# Minibinder mutations against a 4Fe-4S dicluster protein

The target is a 4Fe-4S dicluster domain-containing protein from Roseobacteraceae.

Target sequence: MLHTDDHTTDDHTPPDPLPTARRRPPRPPGARSEDGLAARCTGCGDCVSVCPASILSLDPDGYPVLRGADRCGHCGLCADVCMFGAIELTARTRAGLALVMAIERGMSRHPGEG

Starting binder sequence: NREFRRIQRRYFRSFYEIIREIYRRNPELARRIRREIKYRFREIQDDPEYRRRFIELAKSGNIREYIKFLEEIFDEMLKIIERVIQ

Computed backbone of the complex, before any changes:
Amino acid sequence: MLHTDDHTTDDHTPPDPLPTARRRPPRPPGARSEDGLAARCTGCGDCVSVCPASILSLDPDGYPVLRGADRCGHCGLCADVCMFGAIELTARTRAGLALVMAIERGMSRHPGEG
Amino acid sequence: NREFRRIQRRYFRSFYEIIREIYRRNPELARRIRREIKYRFREIQDDPEYRRRFIELAKSGNIREYIKFLEEIFDEMLKIIERVIQ
């Protein structure tokens, strides 16, 4: 097991020791760990396109970044469109997705079918 | 490897355009296709041969072999689409 404490020497390592350099970027609800994203995310951008609040973007490597988590409605659409499981439904987003799907079916059901 | 990531993103773009077109015309069918691909990809990721091959490609930096690897995955996903549409 490797120790994460690197205060012993500062031999040409990045100059910013603050957590921002090592901190995880904000990810959509249900995003897997950074290793899980690396293994599964294809960088397709579907999560960005589907987000109703337009609070997702891709970083330069194509991984999703959440900006404005307080505006997230936990609708689960980003997880729903993620084919390789880089973003998974949580209990909260599963409930949100169920509501979205019910509304969508209601809008397309009985449009005059007597 | 940044080069591998860039190639991966470009290759999957065409596949995702197909899925998005299906979604526009038949959302329930597109969701079923996505679920089948999720299931299949989970099986592939649990396969030690797949993991070993991915790690070796990442170490080698061999772009031509990585493209062949992506083509195999792409072909698997197309087979799933064909099967579900039937």

Every structure here is computed, and every statement about binding is inferred from those models rather than measured.

## Binder helices 1 and 2 along the target's Cys41–Asp46 stretch

The first mutant combines F15Y, R20Y and R31F. In the starting binder, Phe15 rests against target Met83, while Arg20 and Arg31 form salt bridges with target Asp46 and Glu104, respectively. It ranks worse than the start, and the model cannot place it reliably. Trading charged partners for aromatic rings may be the cost, but the mutations cannot be judged separately. The start remains the template, meaning the best design so far, on which each mutant is built and against which it is compared.

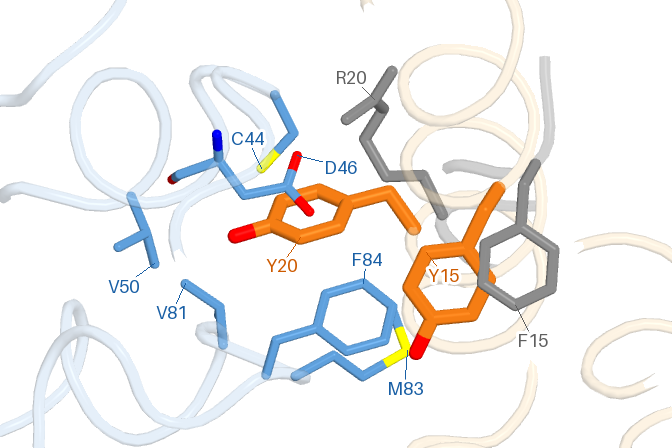
R20Y and F15Y near target Asp46, Met83 and Phe84, with the mutant overlaid on the earlier pose, old side chains in gray, new ones in orange and target residues in blue. Only one of the repeated predictions is pictured each time, with dashes for its possible hydrogen bonds; a bond that most other predictions lack is treated as absent in the text.

Y16H changes a helix 1 tyrosine that lies against target Cys44, Asp46 and Met83. The mutant is predicted to bind more tightly and becomes the template. His16 hydrogen-bonds to target Thr42 and touches Cys44 and Phe84. Elsewhere, binder Gln8 gains a hydrogen bond to the target's Cys41 backbone, and binder Arg34 loses its salt bridge to Asp46. The smaller ring probably suits this spot because it offers both a flat surface and a well-placed polar nitrogen.

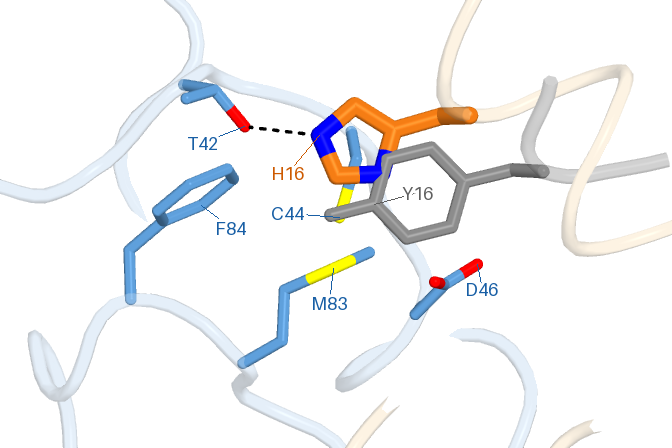
Y16H among target Thr42, Cys44, Asp46, Met83 and Phe84.

R5K replaces a helix 1 arginine that hydrogen-bonds to the backbone of target Cys41, Asp61 and Gly62, and also to Tyr63. The modelled interaction gets weaker. Lys5 bonds only to the backbone of target Ala38 and Cys41. The charge is unchanged, so the likely loss is arginine's broad guanidinium group, which can bridge separate stretches of the target.

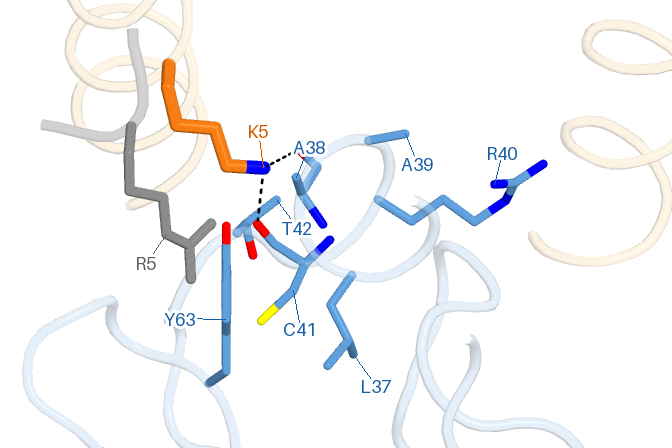
R5K beside target Ala38, Cys41 and Tyr63.

R9S, I19Y and R34D come together. Binder Arg9 touches target Asp61, Ile19 touches Met83, and Arg34, on helix 2, lies across Val81 and Met83. This mutant ranks far worse, with no dependable binding arrangement. It loses positive charge and adds an acid near an acidic surface, a plausible problem, although the bulkier Tyr19 could also contribute.

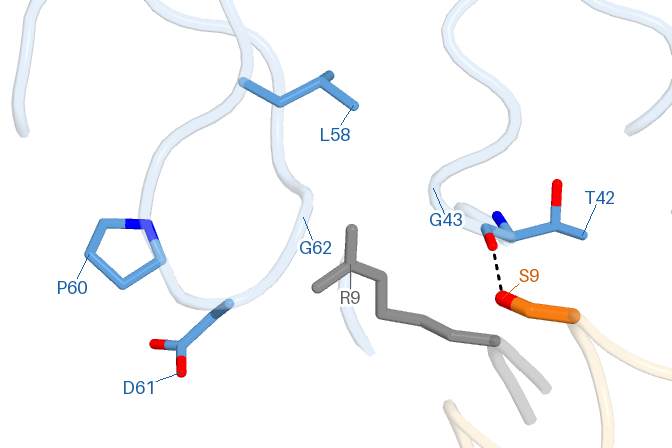
R9S near target Pro60, Asp61 and Gly62.

Another mutant carries R20D, I37V and I55T. Binder Arg20 pairs with target Asp46, Ile37 contacts target Met83, and Ile55 on helix 3 has no consistent partner on the target. Predicted binding is much weaker, and the docking becomes uncertain. Repulsion between the new Asp20 and target Asp46 is a natural suspect, but nothing isolates it.

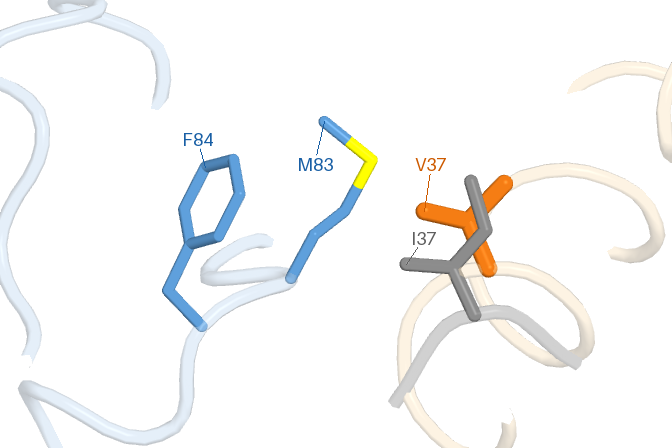
I37V next to target Met83 and Phe84.

## Helix 3 and the surface around target Met83 and Phe84

R51Q alters a helix 3 arginine that makes no lasting contact with the target. The ranking is essentially unchanged, so the template keeps Arg51. Gln51 finds no regular partner either, and binder Lys38 loses a hydrogen bond to the target's Cys82 backbone at no evident cost.

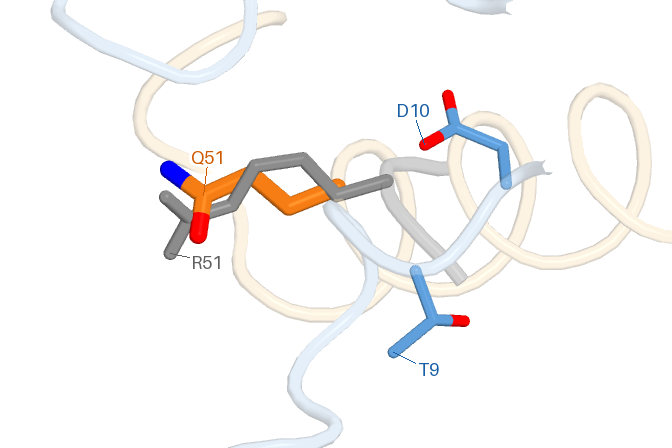
R51Q with target Thr9 and Asp10.

H16I, R34T and Q45R are tested together. Binder His16 bonds to target Thr42, Arg34 covers Val81 and Met83, and Gln45 on helix 2 hydrogen-bonds to Arg40. The combination is predicted to weaken binding greatly and yields no trustworthy complex. Any of the mutations could be responsible: Ile16 cannot hydrogen-bond through its side chain, Thr34 is short, and Arg45 would bring a like charge toward target Arg40.

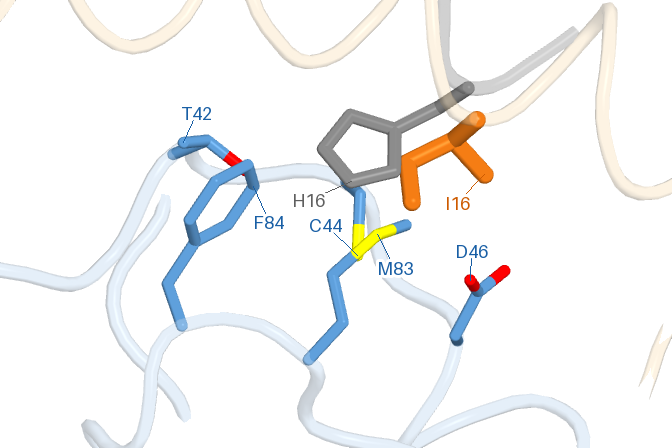
H16I near target Thr42, Cys44 and Phe84, with the mutant overlaid on the earlier pose.

R34N changes only the binder arginine lying over target Val81 and Met83. It is predicted to bind more weakly. Asn34 hydrogen-bonds to the backbone of target Asp80, but the nonpolar contacts go and the binder shifts position. A short, neutral amide apparently cannot replace arginine's reach and charge.

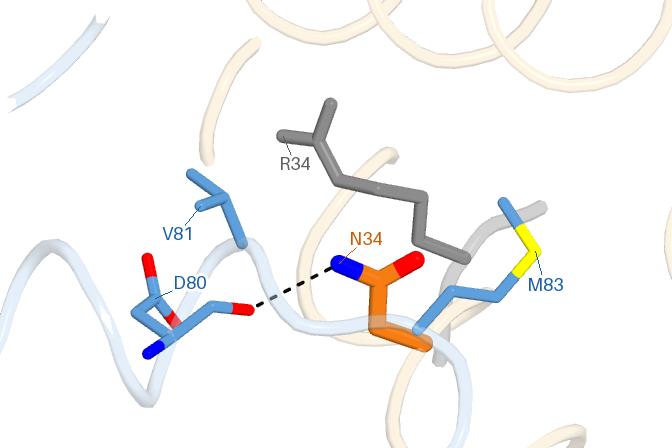
R34N beside target Asp80, Val81 and Met83.

H16D swaps out the binder histidine that bonds to target Thr42 and touches Cys44 and Phe84. The modelled interaction gets far weaker, and the binder's placement is unreliable. Polarity alone seems insufficient here, since aspartate lacks the ring and brings negative charge close to target Asp46.

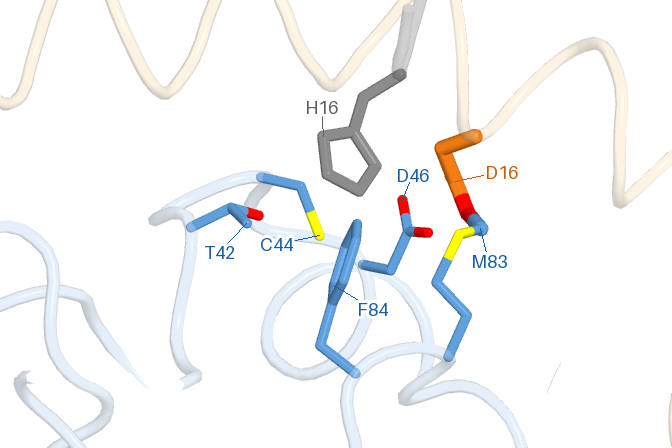
H16D among target Thr42, Cys44, Asp46 and Phe84.

F12N replaces a helix 1 ring nestled against target Thr42 and Phe84. The mutant ranks far worse, and no convincing complex emerges. A small polar side chain probably leaves this central nonpolar patch poorly covered.

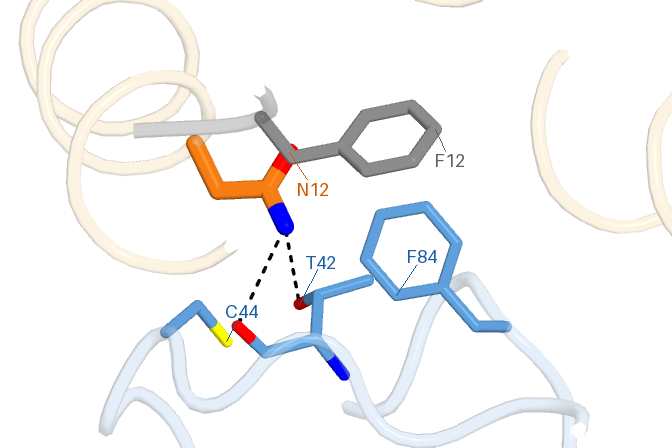
F12N near target Thr42, Cys44 and Phe84.

A58M enlarges a helix 3 residue with no regular target contact. This mutation is predicted to strengthen binding and is carried forward. Met58 has no regular target contact either, and binder Lys38 loses its bond to the target's Cys82 backbone. The contacts do not explain the gain, though better packing within the binder is conceivable.

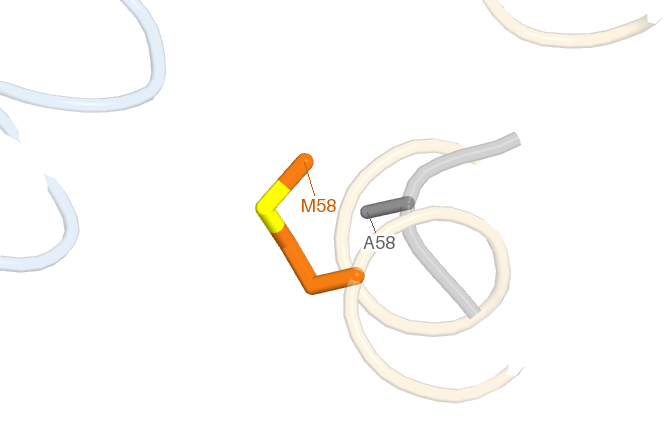
A58M, with no target residue close enough to be drawn.

## Target Arg40 and the loops facing helix 1

Q45M changes the binder glutamine that both hydrogen-bonds to target Arg40 and lies against it. The mutant ranks better and becomes the template. Met45 gives up the hydrogen bond but stays against Arg40. Arginine has a long hydrocarbon stem, and covering it with a flexible nonpolar side chain may be worth more than a hydrogen bond that competes with water.

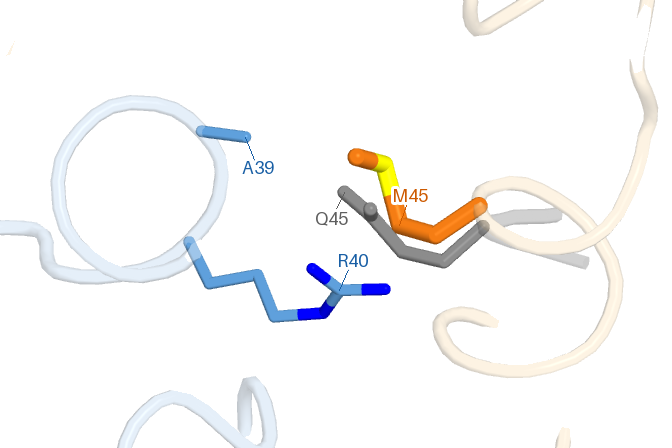
Q45M beside target Ala39 and Arg40.

H16F substitutes for binder His16, which in this template bonds to target Thr42 and touches Cys44, Met83 and Phe84. Binding is predicted to be far weaker. Phe16 keeps those nonpolar contacts but cannot make the Thr42 bond. Taken with tyrosine and aspartate, this suggests that the site favors a compact, uncharged ring able to hydrogen-bond to Thr42.

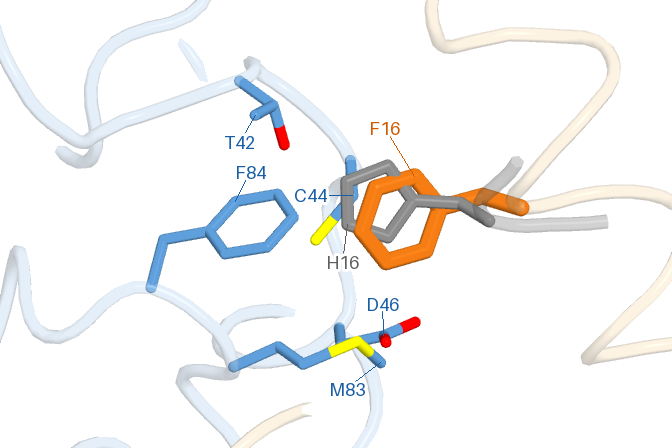
H16F among target Thr42, Cys44, Met83 and Phe84.

R9K modifies a binder arginine that hydrogen-bonds to the target's Pro60 backbone and leans on Asp61. The modelled interaction stays about the same, and the template is unchanged. Lys9 bonds to the Asp61 backbone instead and touches target Gly43 and Asp61. Unlike position 5, this site seems to accept either long, positive side chain.

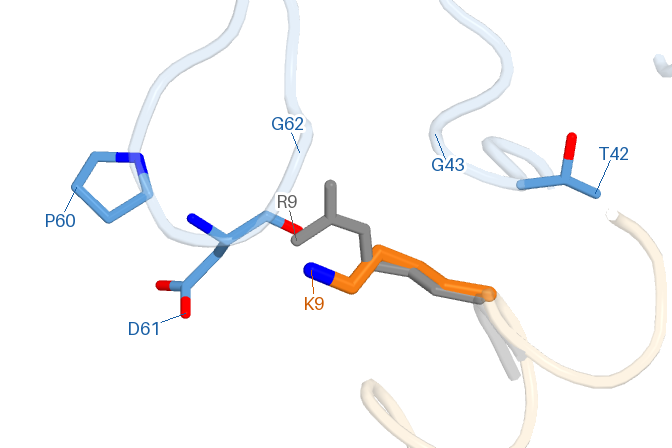
R9K near target Gly43, Pro60 and Asp61.

R5Q revisits the binder arginine bonded to the backbone of target Cys41, Asp61 and Gly62. It is predicted to weaken binding sharply. Gln5 is left with a hydrogen bond to target Tyr63 and none to the backbone. Lysine retained the charge and some backbone bonding, which may be why it cost less.

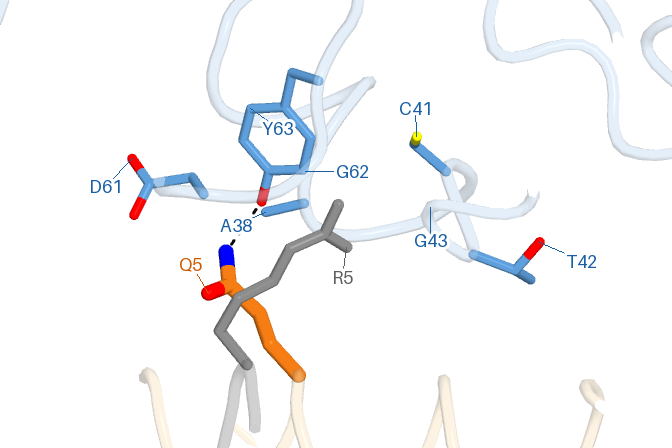
R5Q beside target Cys41, Asp61, Gly62 and Tyr63.

R2N, F12L and F15H all fall on helix 1. Binder Arg2 only grazes target Asp61, Phe12 contacts Thr42 and Phe84, and Phe15 contacts Met83 and Phe84. The mutant ranks far worse, and the model settles on no credible arrangement. Reduced nonpolar cover around target Phe84 would fit the F12N result, but the blame cannot be divided.

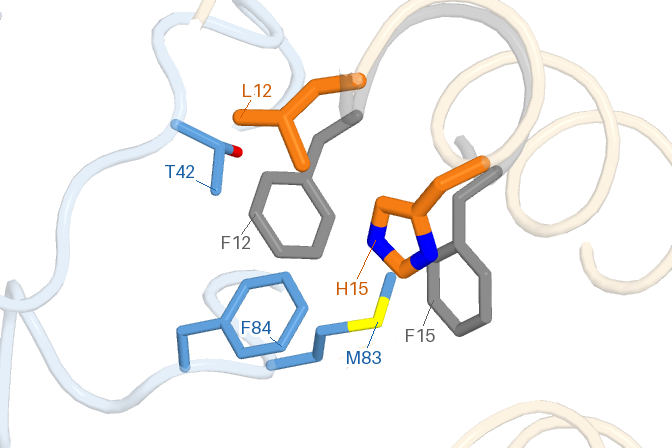
F12L and F15H near target Thr42, Met83 and Phe84, with the mutant overlaid on the earlier pose.

## Helix 2, from target Arg40 to the Ala79–Phe84 stretch

R42D reverses the charge of a binder arginine that pairs with target Glu88 but also sits close to target Arg32. The modelled interaction gets stronger, and Asp42 joins the template. It forms a salt bridge with target Arg40. Binder Arg34 gains a salt bridge to target Asp80, while binder Lys38 loses its contacts with Ala79 and Met83. This corner of the target presents arginines, so an acid probably turns repulsion into attraction.

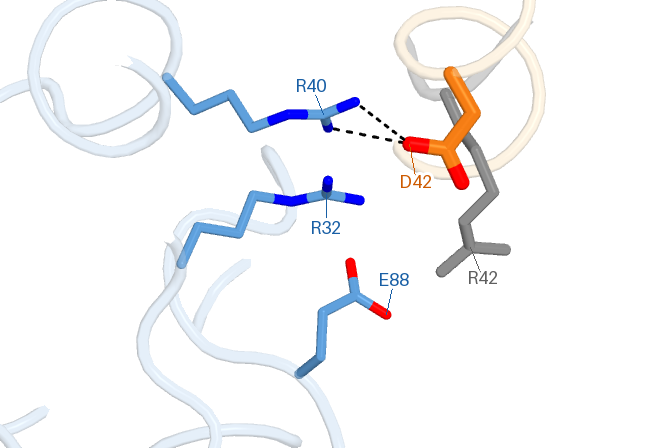
R42D among target Arg32, Arg40 and Glu88.

Q8I, K38R and F41I are made together. Binder Gln8 hydrogen-bonds to the backbone of target Ala38 and Cys41. Lys38 touches target Gly85 and makes a main-chain hydrogen bond with Met83, and Phe41 lies against Arg40 and Phe84. The mutant is predicted to bind more tightly, so all three are kept. Ile8 rests on target Thr42, Ile41 stays against Phe84, and Arg38 bonds to the backbone of Ala79, Asp80 and Cys82. Arginine is well suited to the free carbonyls at the end of a helix, as found here, but no single mutation can be credited.

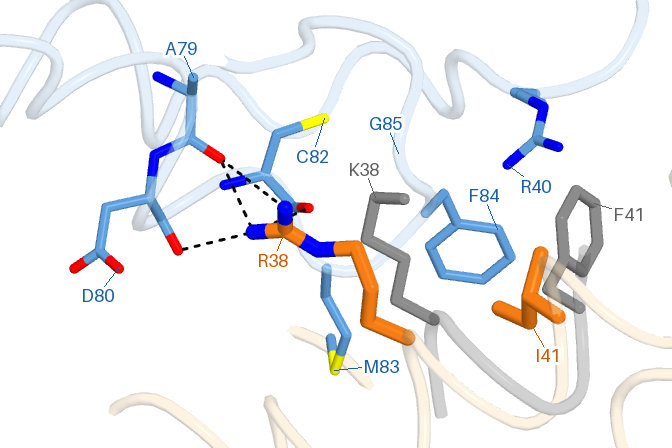
K38R and F41I near target Arg40, Ala79, Asp80, Cys82 and Phe84.

R34L puts a purely nonpolar side chain in place of the binder arginine covering target Val81 and Met83. The mutant ranks far worse. Leu34 keeps both contacts, although binder Arg9 loses its hold on target Pro60, Asp61 and Gly62. The local contacts do not account for the drop. Since asparagine also fares worse, arginine's length and positive charge near target Asp46 and Asp80 may be what matters.

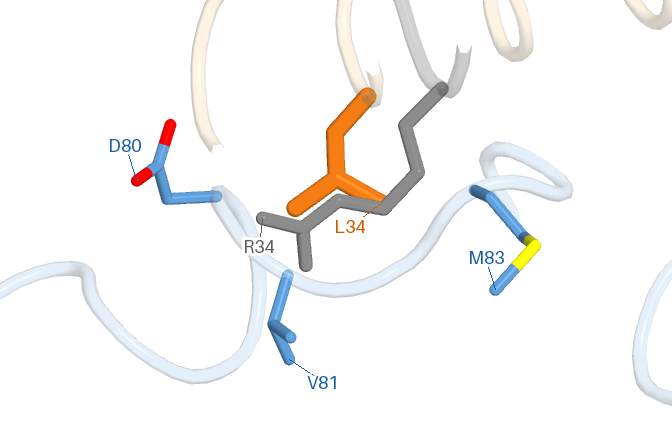
R34L beside target Asp80, Val81 and Met83.

## What this target wants from a binder

The best design carries Q8I, Y16H, K38R, F41I, R42D, Q45M and A58M. It ranks far better than the start, and its interface is predicted with confidence.

Final binder sequence: NREFRRIIRRYFRSFHEIIREIYRRNPELARRIRREIRYRIDEIMDDPEYRRRFIELMKSGNIREYIKFLEEIFDEMLKIIERVIQ

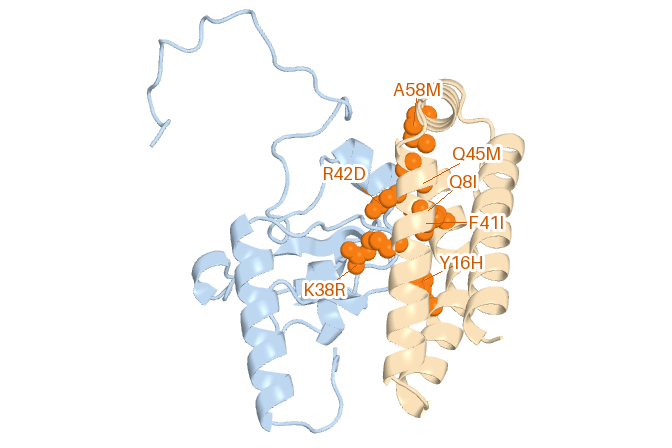
The final complex, with the target in pale blue, the binder in pale orange and side chains that differ from the start as orange spheres.

The predictions favor a nonpolar center over target Thr42, Met83 and Phe84, supplied by binder Ile8, Phe12, Phe15, Ile19, Ile37, Ile41 and Met77. Phe12 has the most direct support. Beside it, position 16 does best as histidine, combining ring contact with a hydrogen bond to target Thr42.

Around that center, the models favor arginine at binder position 5 to bridge the target's Cys41 and Asp61 backbones, and at position 34 over Val81 and Met83. Position 9 takes arginine or lysine. Binder Arg20, paired with target Asp46, and Arg38, bonded to the backbone near Asp80, fit the same pattern, though neither is tested alone. Near target Arg40 the preference switches to aspartate at binder position 42 and methionine at 45. Met58 is also favored, for reasons the interface does not reveal.

The predictions argue against replacing binder Arg5 or Arg34, putting a small polar residue at 12, using aspartate or phenylalanine at 16, or pointing a positive charge from position 42 toward the target's arginines.